User: The target is a metallophosphoesterase family protein from an unclassified Psychrobacillus, possibly just one domain of it.

Target sequence: MNWLFLSDLQGVYHDEWQTFINMDNTEWDGVVVLGDIDTLYLKSISERFKGRPIIGVLGNHDYPGDLEYYNIVNIHREQSKLGTERVTGIEGCVRYKQGKSFPMYTQAEMICICDDLPAADIIISHNSPFGIHDKTNRAHLGYLGLKNYIEKHQPTHVFHGHQHKHQISMVGKTKVVCVFGGWVWNQEKDTLKQVLKVAE

Starting binder: GLEKELKELLKEVKKFVKENKTEATEELIEHYLRNLKNLAKMFYENVERGQSEALIREILDHMKAVFKRFKKKHKEQVAKDKIRKALQ

The predicted pose of the binder on its target:
């Protein structure tokens, strides 16, 4: 199966988006959104991939209800499937400003959330695990709870965004993939192909 | 033209926010203003890049839809807050 992963599209010009969203996608089985995607693009995704699975989580710049409004299945703290593999997800980033409605969490809050997550083969997250692909500033610190989850449950994959750089690291047997832009994951071959570039 | 329509829309948005902002709607307003600001930036980028009128109009039409949704959500939030206060 081929899954289109999309994340952090704020640097994609609208004309580039139109070229991308109109390309041949008949071999893509579904879409996974990892957050920080403009609502115009969420609308396009919903329309273009109607009838195919579209799942995701919110980024820290997104507002609650945005995914559901565009018929995207929000799997924050829920379980779903990519093909036969179990997937769960977590939203947002480490809290860097006040506000109750934005997807931001203290490390303590996210530790509690991740402790309650079901075991899954694949984790999707807007933010990175702590110490893996993260940065030192508060907004880009990774989640300690997600790091603990990886150590405990050993998922085969973690797909995340937020850090604005495509990057792959191994944490034990877990492959941690930072998605920036648009990438097609071939589930059986475990290969990634870039299909949408983001301007720096 | 399209830029005049955008300026009128942004005027309407500013007027709506000024006339209707409450403590209960502050975060909802922040979200929708950020969304509309990002779409306005996209509008001007497409103008600067010489994109077709059809592409630029698509952005503007989406902004109008987002503002319509914003007004609806704002009204719902105000109604919820009135009920919550009445039950306290």
């Amino acid at each position: 199966m081929n899954w289109l992963f999309l994340s952090d599209l704020q640097g994609v010009y609208h004309d580039e988006w139109q070229t991308f969203i109109n390309m041949d996608n008949t071999e893509w089985d579904g879409v996974v959104v990892l957050g920080d995607i403009d609502t115009l693009y969420l609308k396009s995704i919903s329309e273009r991939f109607k009838g195919r699975p579209i799942i995701g989580v919110l980024g820290n710049h997104d507002y609650p209800g945005d995914l559901e409004y565009y018929n995207i299945v929000n799997i924050h703290r829920e379980q779903s499937k990519l093909g036969t593999e179990r997937v769960t997800g977590i939203e947002g980033c480490v809290r860097y400003k006040q506000g109750k409605s934005f997807p931001m969490y203290t490390q303590a809050e996210m530790i509690c959330i991740c402790d309650d997550l079901p075991a899954a083969d694949i984790i999707i997250s807007h933010n990175s695990p702590f110490g893996i692909h993260d940065k030192t500033n508060r907004a880009h610190l990774g989640y300690l709870g997600l790091k603990n989850y990886i150590e405990k449950h050993q998922p085969t994959h973690v797909f995340h965004g937020h850090q604005h750089k495509h990057q792959i690291s191994m944490v034990g047997k877990t492959k941690v993939v930072c998605v920036f832009g648009g990438w097609v994951w071939n589930q059986e071959k475990d290969t990634l192909k870039q299909v949408l570039k983001v301007a720096e | 033209g399209l830029e005049k329509e955008l300026k009128e829309l942004l005027k309407e948005v500013k007027k709506f926010v000024k006339e209707n902002k409450t403590e209960a709607t502050e975060e909802l307003i922040e979200h929708y203003l950020r969304n509309l600001k990002n779409l306005a930036k996209m509008f001007y980028e497409n103008v600067e890049r010489g994109q077709s009128e059809a592409l630029i109009r698509e952005i503007l039409d989406h902004m109008k839809a987002v503002f319509k949704r914003f007004k609806k959500k704002h009204k719902e939030q105000v109604a919820k807050d009135k009920i919550r206060k009445a039950l306290q």

Reply: All structures and binding effects described here come from computer prediction, not from laboratory measurement.

User: The first step is R69S in the binder. What happens?

Reply: The design is predicted to bind much more weakly. On helix 3, R69 forms a salt bridge with the target's D66 and lies against its Y69. Serine, short and uncharged, keeps neither contact, and the binder's N35 also loses its hydrogen bond to the target's T39. The starting design remains the parent, the best so far.

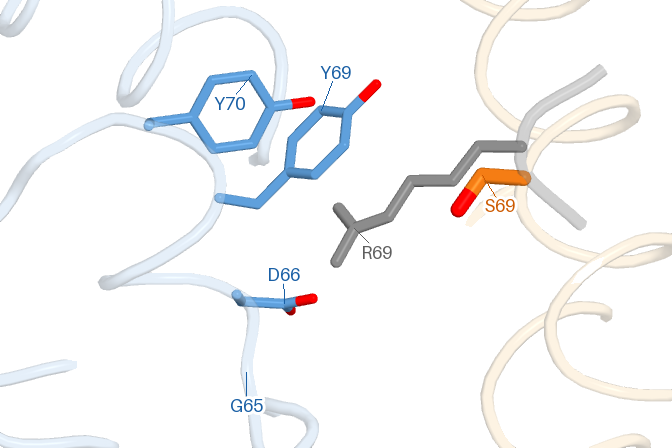
R69S near the target's D66 and Y69, with the old side chain gray, the new one orange and target residues blue. Dashes in these pictures mark polar contacts in a single prediction; the discussion ignores those that don't recur across predictions.

User: What about M42V, on helix 2?

Reply: This gives what is expected to be a much weaker binder. Methionine spans the target's H14 and Y41, whereas valine reaches only H14, and the binder's E58 loses its hold on H14. Length seems to matter here, and M42 stays.

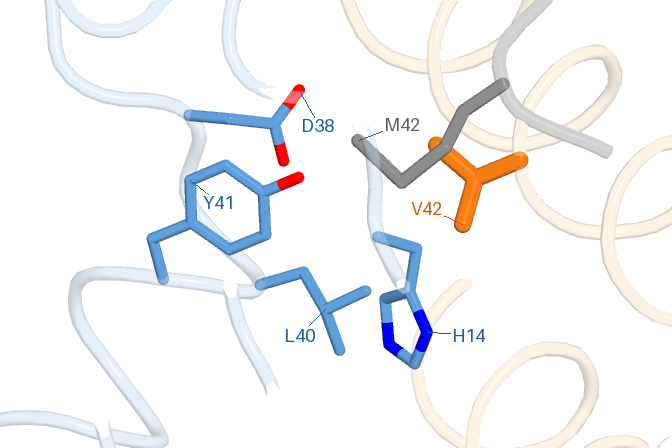
M42V with the target's H14 and Y41.

User: And L39F together with R49K?

Reply: The pair is predicted to bind far more weakly and is dropped. In the parent, L39 grazes the target's T39 and L40, while R49 rests on its Y13 and pairs with its D15. The variant has no reliable modelled position on the target, so contacts cannot show which change is responsible.

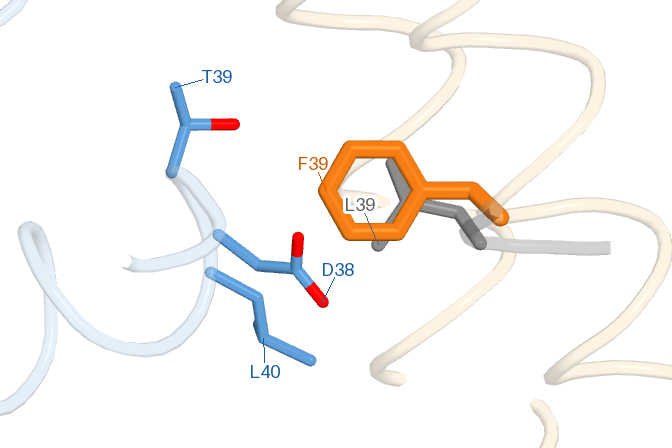
L39F beside the target's D38, T39 and L40.

User: What does R34K do?

Reply: Predicted binding is about the same, so the parent stays. Lysine keeps this helix 2 residue's hydrogen bond to the target's H61, though not the packing against it, while the binder's N46 gains contact with the target's H14. Either long, positive side chain appears acceptable.

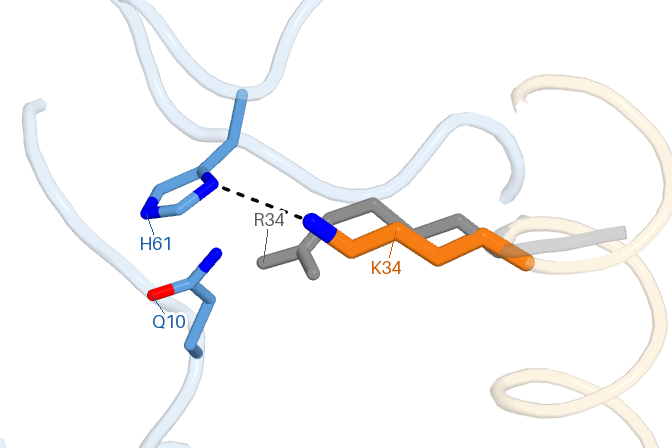
R34K near the target's Q10 and H61.

User: How does L28F fare?

Reply: It is expected to be a weaker binder and is set aside. Both side chains lie against the target's Y63, but with phenylalanine the binder's E27 loses hydrogen bonds to the target's S101, and its E30 leaves the target's F102. The larger ring may displace this end of helix 2.

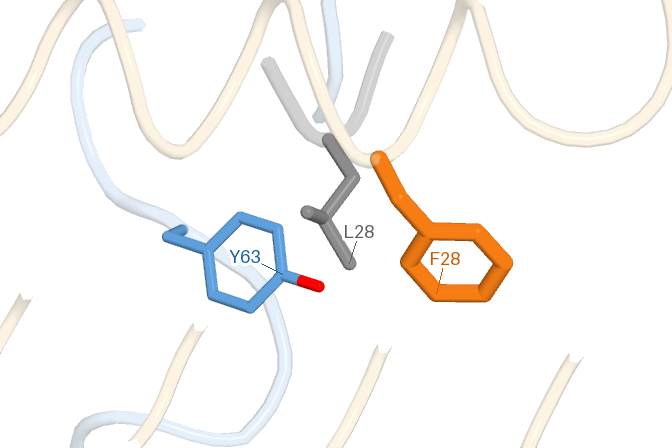
L28F with the target's Y63.

User: Suppose L39N is combined with H62T.

Reply: The design is predicted to bind much more weakly, with no dependable placement on the target, and neither change is kept. H62, on helix 3, normally nestles against the target's T39 and L40, hydrogen bonding to T39 and the L40 backbone. Threonine may be too short for that, but its effect cannot be separated from that of L39N.

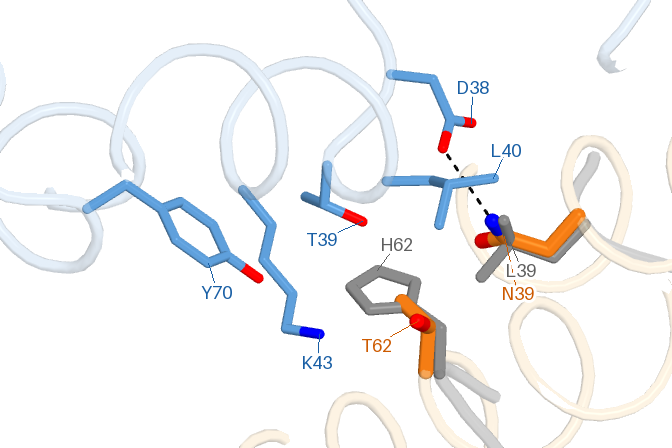
H62T and L39N near the target's D38, T39 and L40.

User: Next, E58Q with R69V?

Reply: A much weaker binder is expected, so the parent stands. Glutamine preserves E58's hydrogen bonds to the target's H14 and Q18 but loses its packing on H14. Valine still touches the target's Y69 but cannot form the salt bridge with its D66. That loss echoes R69S, though E58Q may contribute.

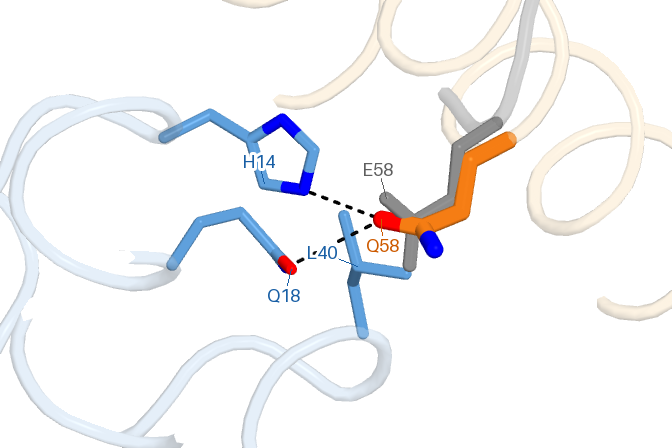
E58Q with the target's H14, Q18 and L40.

User: What comes of E27Q and E58A?

Reply: Together they are predicted to bind more weakly and are discarded. E27, on helix 2, hydrogen bonds to the target's S101 side chain and the backbone of K100 and S101, while glutamine only skims that loop. Alanine at 58 gives up the bonds to the target's H14 and Q18. Either loss could matter.

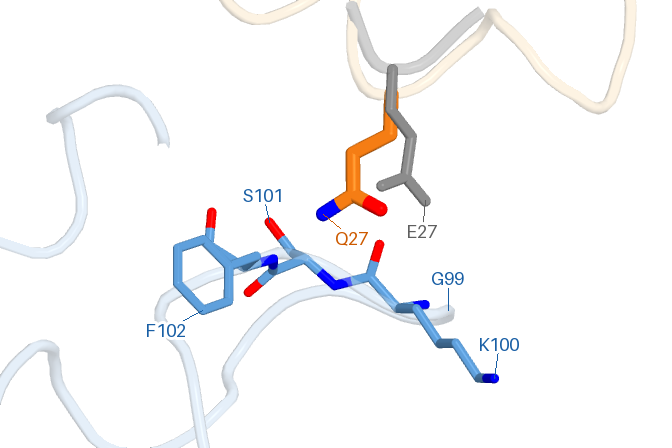
E27Q beside the target's G99, K100, S101 and F102.

User: And I59M, on helix 3?

Reply: That design is expected to be a far weaker binder, so I59 stays. Both residues touch the target's H14, and only the neighboring E58's packing on H14 disappears. The contacts do not explain so large a drop.

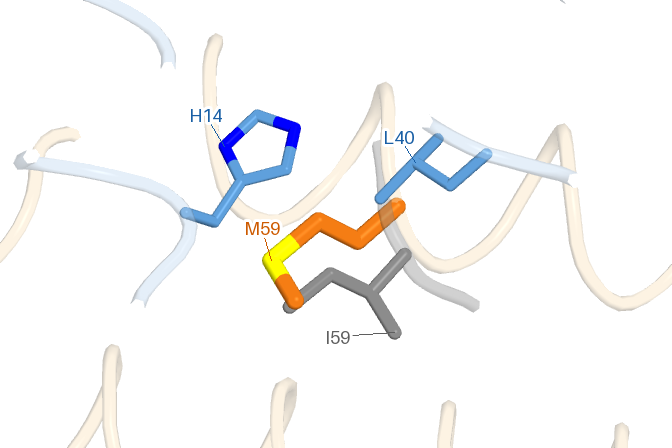
I59M near the target's H14 and L40.

User: How about E27D with Q77I?

Reply: This design is predicted to bind more tightly and becomes the parent. Aspartate keeps glutamate's hydrogen bonds to the target's K100 and S101 and adds contact with its F102, so a shorter acid may fit the loop more snugly. On helix 3, I77 brushes the target's Y63, whereas Q77 has no lasting contact. Neither change can be credited alone.

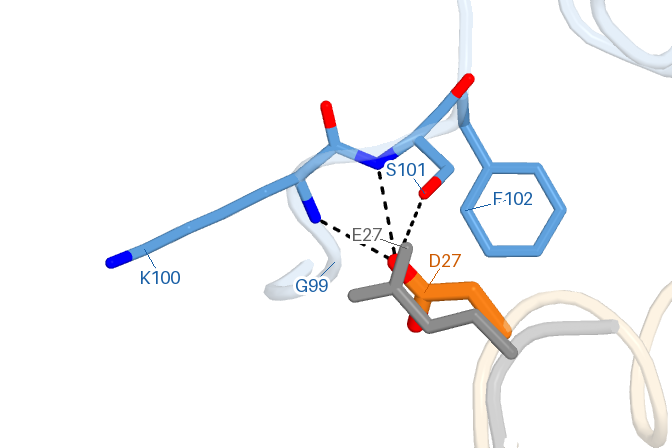
E27D with the target's G99, K100, S101 and F102.

User: What does V66S do to this parent?

Reply: It is predicted to bind more weakly, so valine stays. V66, on helix 3, lightly touches the target's T39, and serine loses that contact. The binder's E30 and N46 also stop packing against the target's F102 and H14, respectively. Valine may help seat the helices, though that is an inference.

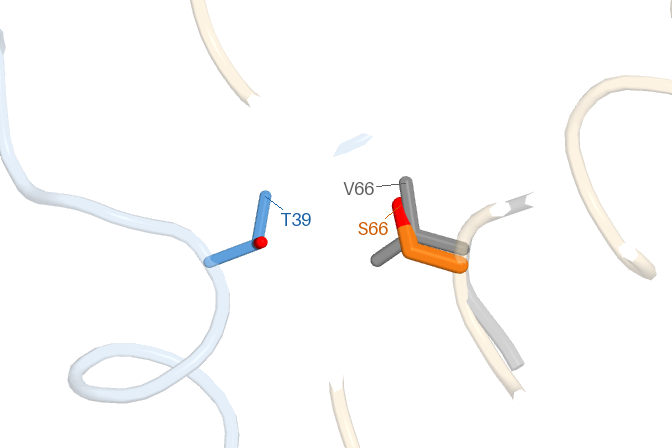
V66S near the target's T39.

User: And R34E paired with I59M?

Reply: The result is expected to be a much weaker binder, and the parent is unchanged. R34 and I59 lie against the target's H61 and H14, respectively, but the variant cannot be placed with confidence. I59M is already unfavorable alone in the earlier parent, so this says little about reversing the charge at 34.

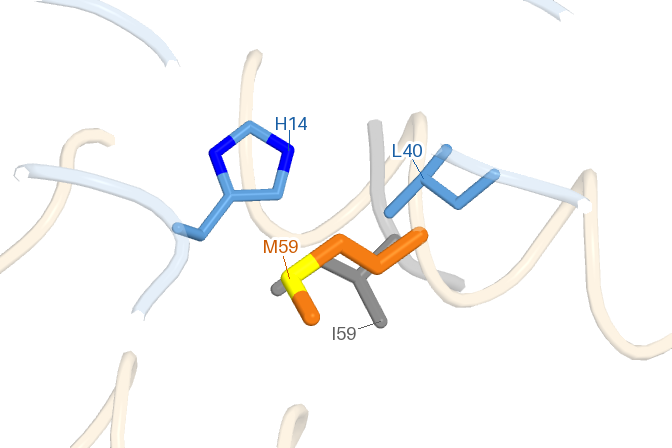
I59M with the target's H14 and L40.

User: What happens with H31Y, on helix 2?

Reply: A stronger binder is expected, and it becomes the parent. Tyrosine gives up histidine's hydrogen bond to the target's H61 backbone but still lies against its D62 and Y63 and hydrogen bonds to its D66. The binder's E58 gains a bond to the target's Q18. The larger ring may fill this site better, though the contacts give no clear cause.

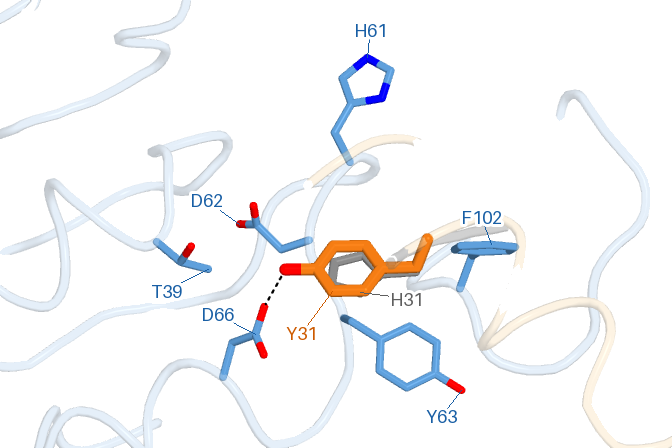
H31Y among the target's H61, D62, Y63, D66 and F102.

User: How does E45I turn out?

Reply: It is predicted to bind much more weakly and is not kept. Isoleucine touches the target's Y13 as glutamate does, but the binder's N46 loses the target's H14, and E58 loses its bond to the target's Q18. A branched, nonpolar residue may unsettle this polar stretch of helix 2.

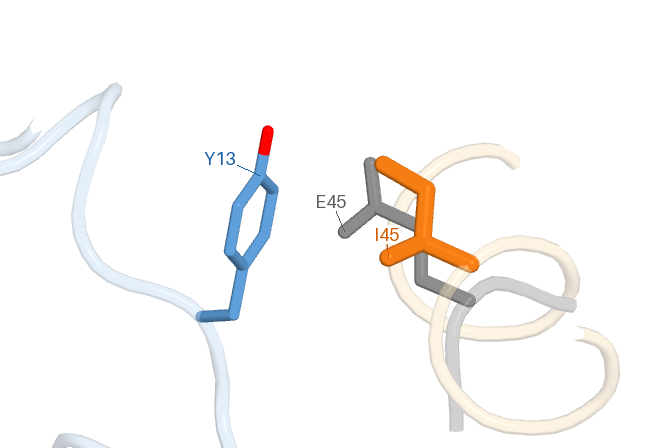
E45I beside the target's Y13.

User: What about D27A?

Reply: This is expected to be a weaker binder, so D27 stays. Alanine loses all of aspartate's packing and hydrogen bonds along the target's loop from G99 to F102, and merely grazes its Y63. This single change suggests that the carboxylate helps anchor the loop.

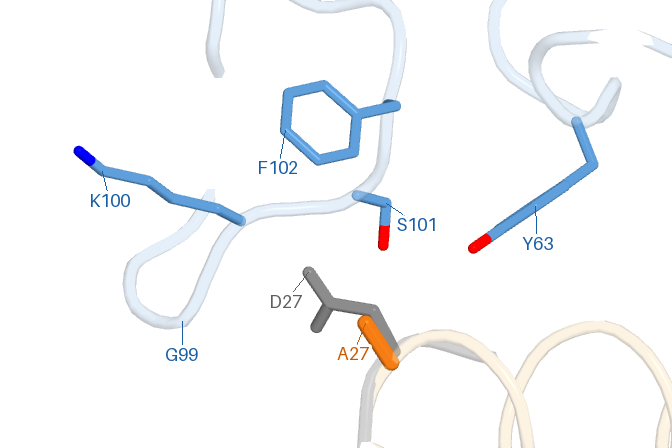
D27A near the target's Y63 and G99 through F102.

User: And R49L, on helix 2?

Reply: The design is predicted to bind more weakly, and arginine is retained. Leucine loses the salt bridge with the target's D15 and the contact with its Y13. The binder's Q51 and E58 lose contacts too. This acidic patch seems to suit a long, positive side chain.

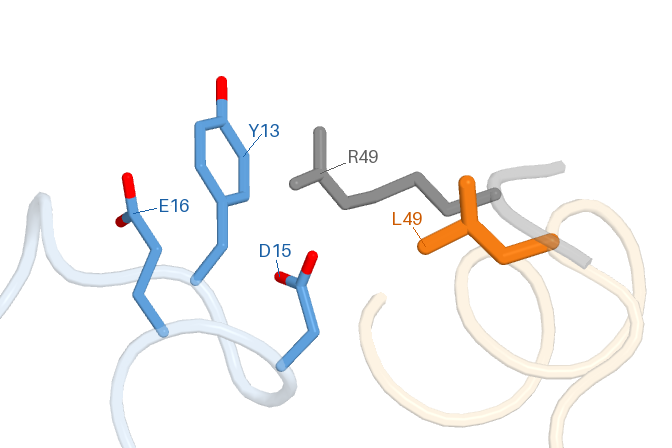
R49L with the target's Y13, D15 and E16.

User: What follows from L39H with L55Q?

Reply: The pair is predicted to bind more tightly and is carried forward. Where leucine only grazes the target's T39 and L40, H39 lies against its D38 and hydrogen bonds to it. On helix 3, Q55 gives up leucine's packing on the target's H14 and Q18, keeping only a light touch on H14. The binder's R49 gains a salt bridge with the target's E16. The new polar contacts plausibly help, but neither change is tested alone.

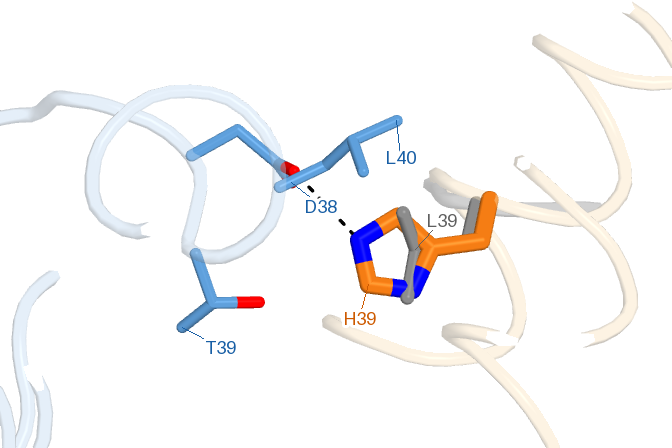
L39H beside the target's D38, T39 and L40.

User: Which design is best overall?

Reply: The one carrying E27D, H31Y, L39H, L55Q and Q77I. It is expected to be a much stronger binder than the starting design, and its interface is modelled with confidence.

Final binder: GLEKELKELLKEVKKFVKENKTEATEDLIEYYLRNLKNHAKMFYENVERGQSEAQIREILDHMKAVFKRFKKKHKEIVAKDKIRKALQ

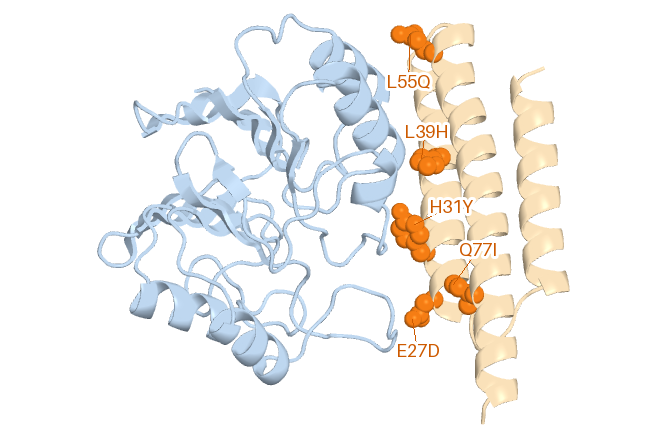
The final complex, with the target pale blue, the binder pale orange and side chains that differ from the start as orange spheres.

User: So what does this target want from a binder?

Reply: The predictions favor helices 2 and 3 presenting well-matched charges and snug side chains. Arginines at binder positions 49 and 69 meet the target's D15 and E16, and its D66, respectively. An acid at 27 holds the target's loop around S101, while tyrosine at 31 and leucine at 28 lie against its Y63.

Around the target's H14, the predictions favor methionine at binder position 42 and isoleucine at 59, with glutamate at 45 against the target's Y13. Valine is preferred to serine at 66, and position 34 accepts arginine or lysine. The binder's H39, E58 and H62 supply hydrogen bonds, though their individual worth is unresolved.

The changes to avoid, by these predictions, are removing the charge at binder positions 27, 45, 49 or 69, shortening 42, enlarging 28, and putting methionine at 59.